Side-chain substitutions in a minibinder against a bacterial peroxiredoxin

The target was a bacterial thioredoxin-dependent peroxiredoxin: MVWIPGFGRYKAQPGNRVGDHAPDFTLKDDGGHDVTLSHEVGERPVVLVFYPRAGSPICTRQMCSLRDGWGELTARARVFGISYDDVDAIRRFKHDEKLPFVLLSDSDKSVARKYGVHGTFAPARVTFVIDSSGKIESVIEHIKAGDHAAQILASLPRDAGA

The starting binder, which served as the first reference, was: SPREEAEEFVAQGEARLPYYSREELETVLEHIDIMIDPFRGEKDEEMLEILRRFREQVLRRLQ

Co-folded model of the target and the binder:
């Protein structure tokens, strides 16, 4: 995938590598309510899907992949999509594409900076998988928009035996 | 700056334009459209003109 100036790419830094504790944050969701990452960690892995723009054709294909695979995804993980779009834009995107998972607004770009995916115009298309202890289990940098659900499922922590 | 990043993007894009795959062209177009989105409220008309001209070149490659 070609890096484009002004758009983010994954830049390894303290706090965003596999094995690091994921940086905490609070963002507004598509309903205008606060979501705090540390409050969502514990029961299941948490998946953070950074994407460039609500409603773009590529982002739509990517998010529709997650919607179409939702049965298996929701059984194994909590999924949050994150972009710079405001609450109204992510609400419209979720409604128009019938997305069953939560979208978060990083309109001041602070969370993209914490995760090393910041770009002036948009965050990088990067997905973080966070295990139930709050550590980053994997970073998916090469997103295949139509196959993204399968990419996430392949990177989830294995179920522990009893 | 946003202006400098947009200028660098177009310069790199024009140099690479004959070599982009269709998937890469679609990605480039997505990024142009993010930068010129009217809801961004960008007021740098010179930057917008440079991006619109490059957008036309990308669209011609996608025909």
């Amino acid at each position: 995938m070609v890096w484009i100036p002004g758009f983010g790419r994954y830049k390894a830094q303290p706090g965003n590598r596999v094995g690091d504790h994921a940086p905490d944050f609070t963002l507004k969701d598509d309903g205008g309510h606060d979501v705090t990452l540390s409050h969502e960690v514990g029961e299941r892995p948490v998946v953070l899907v950074f994407y460039p723009r609500a409603g773009s054709p590529i982002c739509t294909r990517q998010m529709c992949s997650l919607r179409d695979g939702w049965g298996e995804l929701t059984a194994r993980a909590r999924v949050f999509g994150i972009s710079y779009d405001d609450v109204d834009a992510i609400r419209r995107f979720k409604h128009d594409e019938k997305l069953p998972f939560v979208l978060l607004s990083d309109s001041d770009k602070s969370v993209a900076r914490k995760y090393g995916v910041h770009g002036t115009f948009a965050p990088a298309r990067v997905t973080f998988v966070i295990d139930s202890s709050g550590k980053i289990e994997s970073v998916i940098e090469h997103i295949k928009a139509g196959d993204h659900a399968a990419q996430i499922l392949a990177s989830l922590p294995r179920d522990a035996g009893a | 700056s946003p202006r400098e990043e947009a200028e660098e993007f177009v310069a790199q894009g024009e140099a690479r334009l004959p070599y982009y795959s269709r998937e890469e062209l679609e990605t480039v177009l997505e990024h142009i459209d993010i930068m010129i989105d009217p809801f961004r409220g960008e007021k740098d008309e010179e930057m917008l003109e440079i991006l619109r001209r490059f957008r036309e070149q990308v669209l011609r490659r996608l025909q």

All structures and binding outcomes described here were computed, not measured.

Candidate 1 carried V28T+H31N in binder helix 2, where V28 grazed target I4 and H31 lay against target I4 and F7. Predicted engagement of the target remained about the same, so the reference stood. Neither new residue held I4, although N31 kept F7. Binder E30 gained a hydrogen bond to the backbone of target I58, perhaps offsetting the loss.

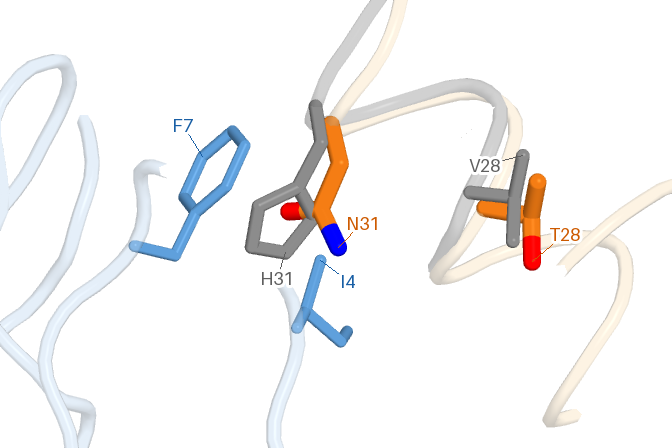
V28T+H31N beside target I4 and F7, with old side chains in gray, new ones in orange and target residues in blue. These views use one predicted model apiece and draw its polar contacts as dashes; the discussion ignores those that don't recur across predictions.

Candidate 2 carried E26D+P38H in helix 2. E26 formed a salt bridge with target R61, while P38 had no lasting contact. The complex was predicted to bind more tightly and became the reference. D26 traded the bridge for contact with target I58, and binder H38 and F39 both met target F121. Surrounding that aromatic ring may have helped, though neither substitution was tested alone.

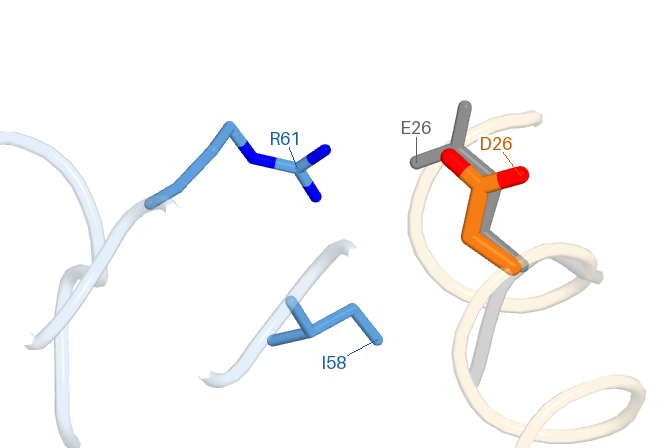
E26D with target I58 and R61.

Candidate 3 introduced D37L+F39I. D37 paired with the charge of target R53, and F39 rested on target F121. The binder was predicted to underperform the reference. L37 still touched R53 but could not form a salt bridge, I39 left F121, and binder D26 lost target I58. Either the missing charge or the missing ring could have been responsible.

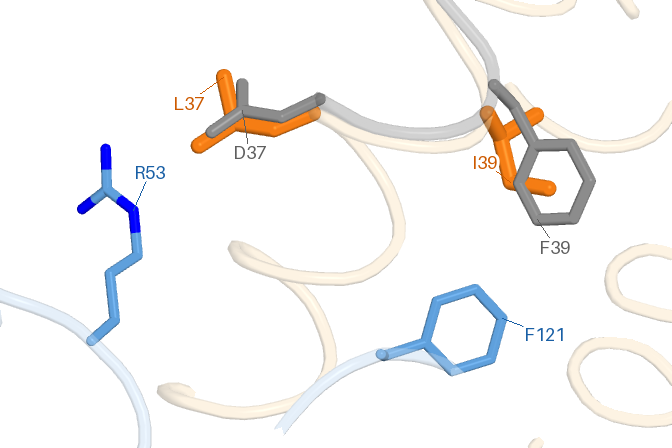
D37L+F39I with target R53 and F121.

Candidate 4 combined P2E+I34L. In helix 1, P2 touched target T120 and F121, while I34 in helix 2 nestled among target F7, P52, R53 and F121. Modelled engagement waned. E2 kept the same partners, whereas L34 exchanged F121 for target A122. Isoleucine's branching may have fitted this site better, although a cost from P2E could not be excluded.

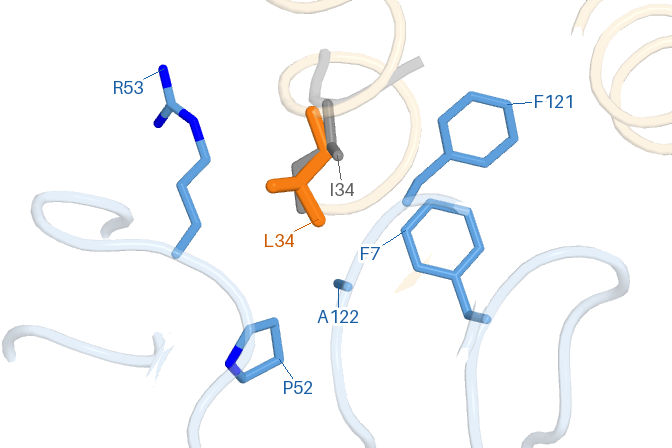
I34L with target F7, P52, R53, F121 and A122.

Candidate 5 carried E8K+D26S. E8, in helix 1, leaned on target P5, and D26 on target I58. The complex was expected to bind about as tightly as the reference, which was retained. K8 still met P5, and S26 only brushed I58. A negative charge therefore seemed dispensable at both positions.

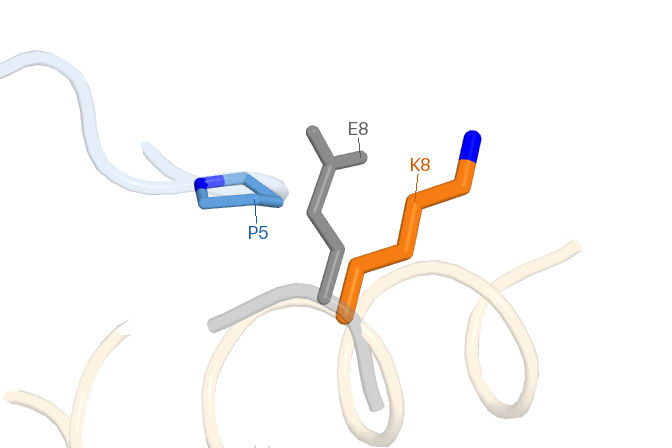
E8K with target P5.

Candidate 6 carried E8D+V28I. E8 contacted target P5, and V28 lay just within reach of target I4. The binder was predicted to outbind the reference and replaced it. D8 and I28 touched much what their predecessors had, while binder E5 gained packing against target T120. These small changes did not clearly explain the improvement.

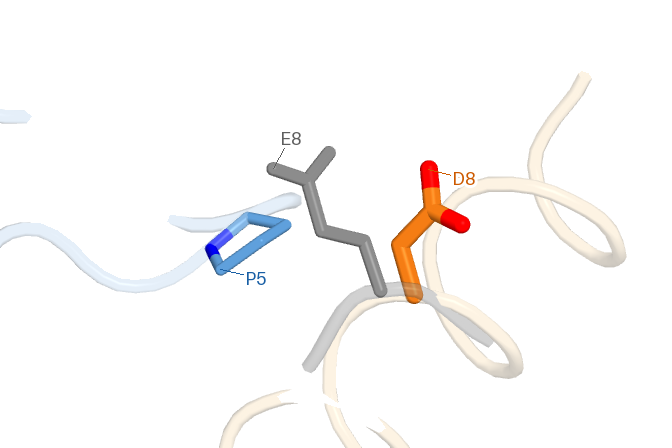
E8D with target P5.

Candidate 7 introduced E30K+F39Q. E30, in helix 2, lay against target P52, S56 and I58, hydrogen-bonded to S56 and formed a salt bridge with target R125. F39 touched target F121. Predicted engagement fell sharply, and the binder could not be placed reliably. A lysine near R125 would probably be repelled, and glutamine removed an aromatic partner for F121.

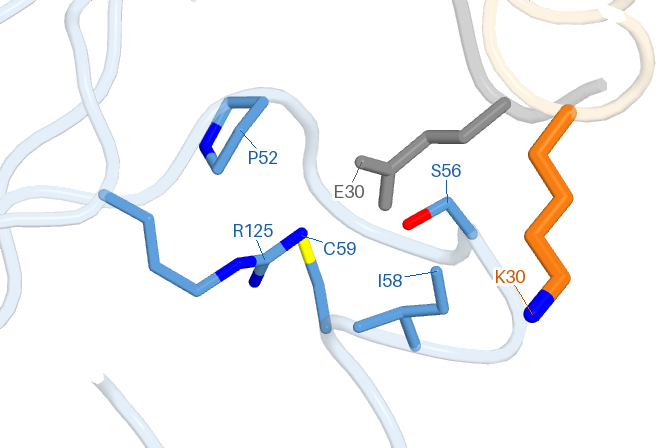
E30K with target P52, S56, I58, C59 and R125.

Candidate 8 combined E24R+F39L in helix 2, where E24 touched target M1 and F39 touched target F121. The modelled complex bound far less tightly than the reference. Neither new side chain held a contact, binder T27 lost M1, and binder E5 lost its packing on target T120. Leucine, like isoleucine, seemed a poor stand-in for the ring at 39, but E24R may also have contributed.

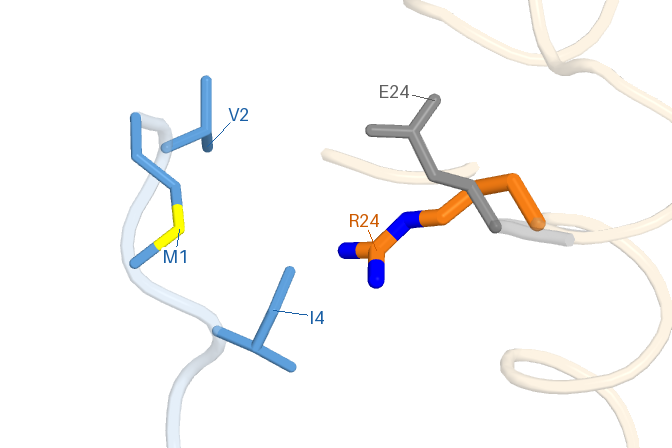
E24R with target M1, V2 and I4.

Candidate 9 carried E5D+D26S. E5, in helix 1, lay against target G6 and T120, hydrogen-bonding to the G6 backbone and to T120. D26 by now only skimmed target I58. The binder was predicted to fall far short of the reference. D5 touched G6 but made neither hydrogen bond, and S26 still skimmed I58. Since D26S had been tolerated in candidate 5, the shortened side chain at 5 was the likelier cause.

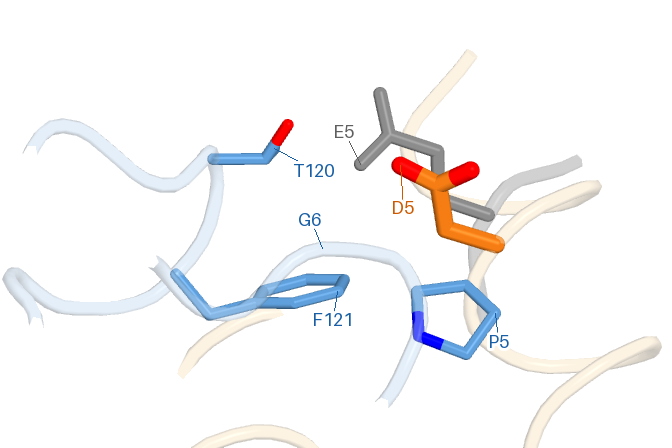
E5D with target P5, G6, T120 and F121.

Candidate 10 carried D8E+H31A. D8 touched target P5, and H31 touched target I4 and F7. Computed engagement intensified, and this candidate became the reference. Both new residues kept those partners. Binder E5 and F9 gained P5 as Q12 loosened from it, E5 lost packing against target T120, and binder T27 moved from target M1 to V2. A small alanine may have let the target's hydrophobic N-terminal loop settle better, though its effect was not separated from that of D8E.

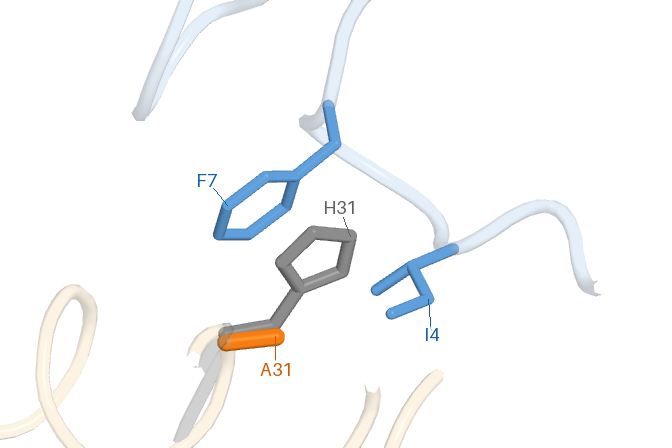
H31A with target I4 and F7.

Candidate 11 introduced I34Q+M35K in helix 2. I34 sat among target F7, P52, R53 and F121, and M35 contacted F7 and F121. The complex was predicted to bind far less tightly, and no dependable binding arrangement emerged. Polar and charged groups were presumably ill suited to a patch dominated by phenylalanine rings.

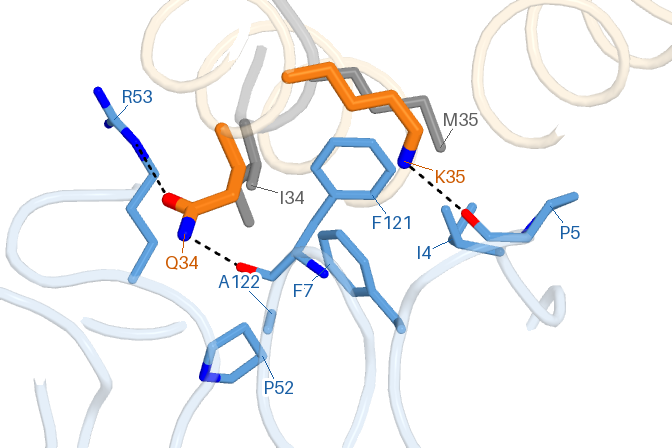
I34Q+M35K with target I4, P5, F7, P52, R53, F121 and A122.

Candidate 12 combined Q12F+E30V. Q12, in helix 1, grazed target W3 and P5, while E30 bonded to target S56 and R125 and touched P52 and I58. The binder was expected to underperform the reference by a wide margin. F12 reached W3, but V30 kept only a contact with S56. The new aromatic contact apparently could not compensate for the lost polar bonds.

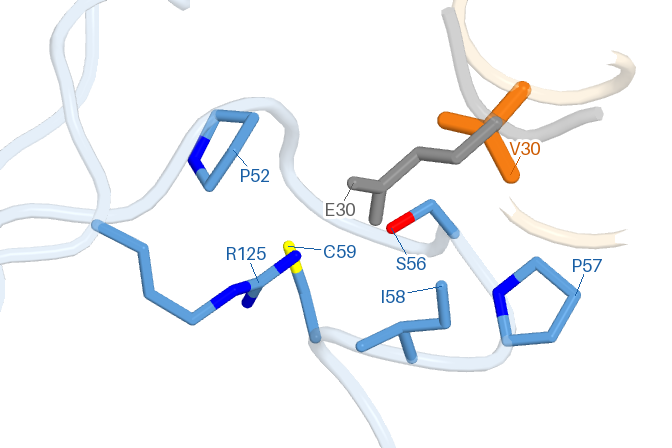
E30V with target P52, S56, P57, I58, C59 and R125.

Candidate 13 carried F9A+M35Q. F9, in helix 1, covered target I4 and P5, and M35 met target F7 and F121. Predicted engagement dropped steeply. A9 merely brushed target W3, while Q35 kept F121 but left F7 and hydrogen-bonded to the P5 backbone. Binder Y20 and I28 found target V2, and binder P2 and E5 lost target T120. Removing hydrophobic bulk probably let the target's N-terminal loop shift.

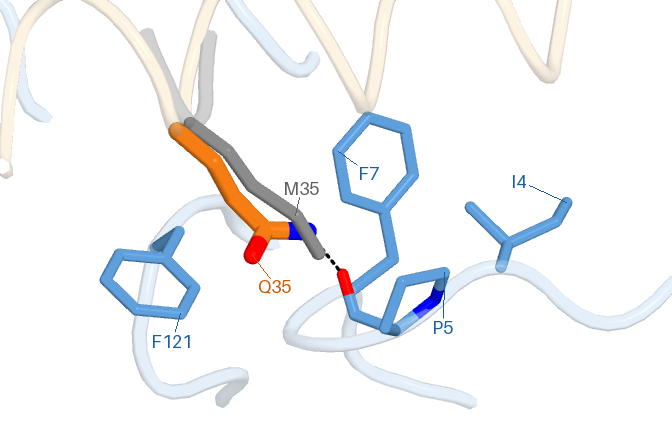
M35Q with target I4, P5, F7 and F121.

Candidate 14 carried F9V+E30I. F9 rested on target I4 and P5, and E30 held its bonds to target S56 and R125. The modelled complex bound much less tightly than the reference. V9 retained both partners, though binder E5 lost P5. I30 touched target P57 and I58 without any polar bond, suggesting that hydrophobic contact could not replace the carboxylate.

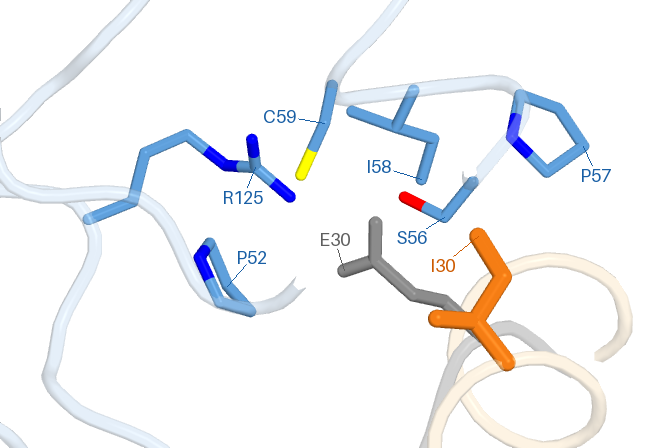
E30I with target P52, S56, P57, I58, C59 and R125.

Candidate 15 introduced A6V+E8G in helix 1. A6 lightly touched target F121, and E8 lay on target P5. The binder was predicted to do far worse than the reference. V6 pressed against F121, G8 made no lasting contact, and binder E5 lost target G6 and its hydrogen bond to T120. Valine may have crowded the interface, or glycine may have loosened the helix.

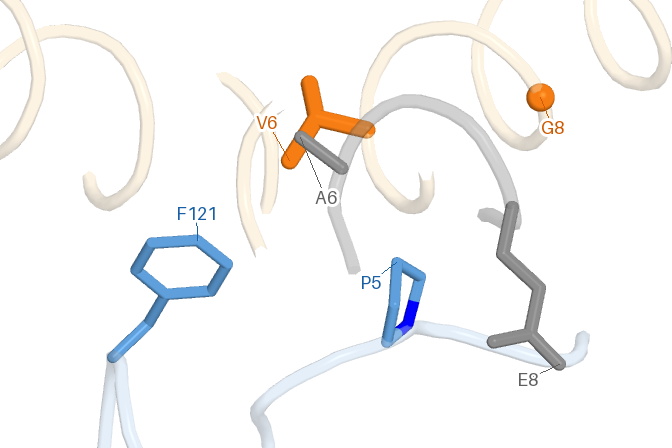
A6V+E8G with target P5 and F121.

Candidate 16 combined E5D+E30K. E5 touched target P5 and G6 and hydrogen-bonded to T120, while E30 bonded to target S56 and R125. Computed engagement weakened greatly. This time D5 preserved the glutamate's contacts, but K30 kept only target I58, and binder I34 lost target P52. The charge reversal near R125 was thus the more evident problem.

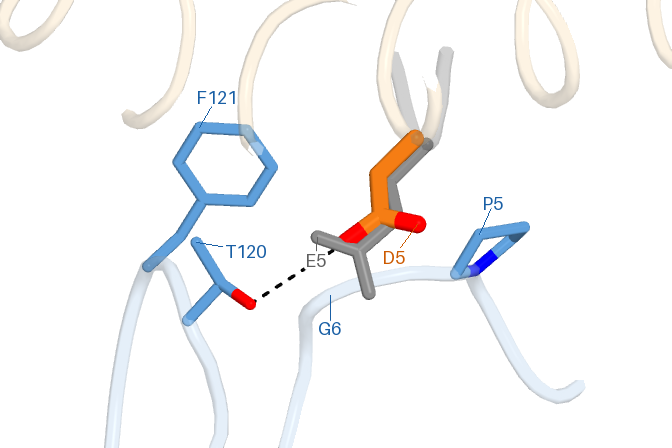
E5D with target P5, G6, T120 and F121.

Candidate 17 carried D26N+E30H. D26 grazed target I58, and E30 touched target P52, S56 and I58 while bonding to S56 and R125. The complex was predicted to bind far less tightly than the reference. N26 still grazed I58, and H30 preserved the packing and the S56 hydrogen bond. The salt bridge to R125 was lost, which pointed to the importance of negative charge at 30.

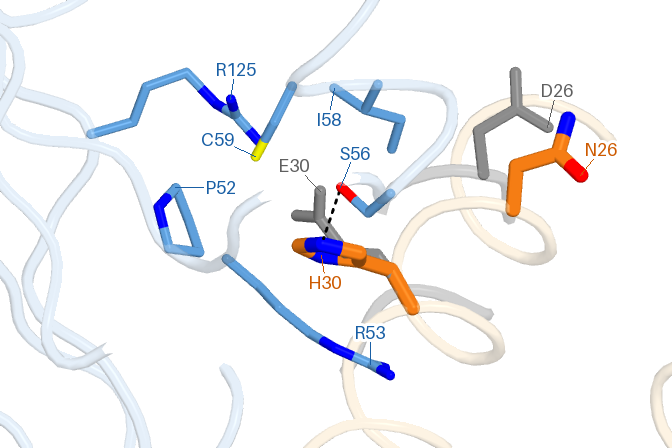
D26N+E30H with target P52, R53, S56, I58, C59 and R125.

Candidate 10 was the best design overall, with a confidently modelled interface and predicted binding far better than that of the start. It carried E26D+V28I+H31A+P38H, position 8 having returned to glutamate.

Its sequence was: SPREEAEEFVAQGEARLPYYSREELDTILEAIDIMIDHFRGEKDEEMLEILRRFREQVLRRLQ

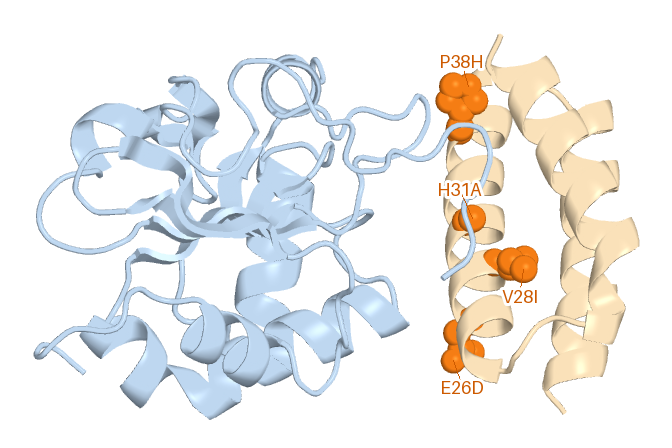
The whole final complex, with the target in pale blue, the binder in pale orange and side chains that differ from the start as orange spheres.

The predictions favored a hydrophobic center flanked by acidic anchors, although pairing the substitutions left each individual role an inference. Binder I34 and M35 supplied nonpolar side chains for target F7 and F121, with the rings of H38 and F39 also meeting F121. Binder F9 and the small A31 accommodated target I4, P5 and F7 between them. Among the anchors, the evidence was strongest for glutamate at 30, facing target S56 and R125, since every candidate that replaced it fared far worse. Glutamate at 5, bonded to target T120, and aspartate at 37, paired with target R53, were also preferred.

Binder positions 8 and 26 accepted several polar side chains. The predictions argued against neutral or positive residues at 30, polar ones at 34 and 35, loss of the ring at 9 or 39, and valine at 6 combined with glycine at 8.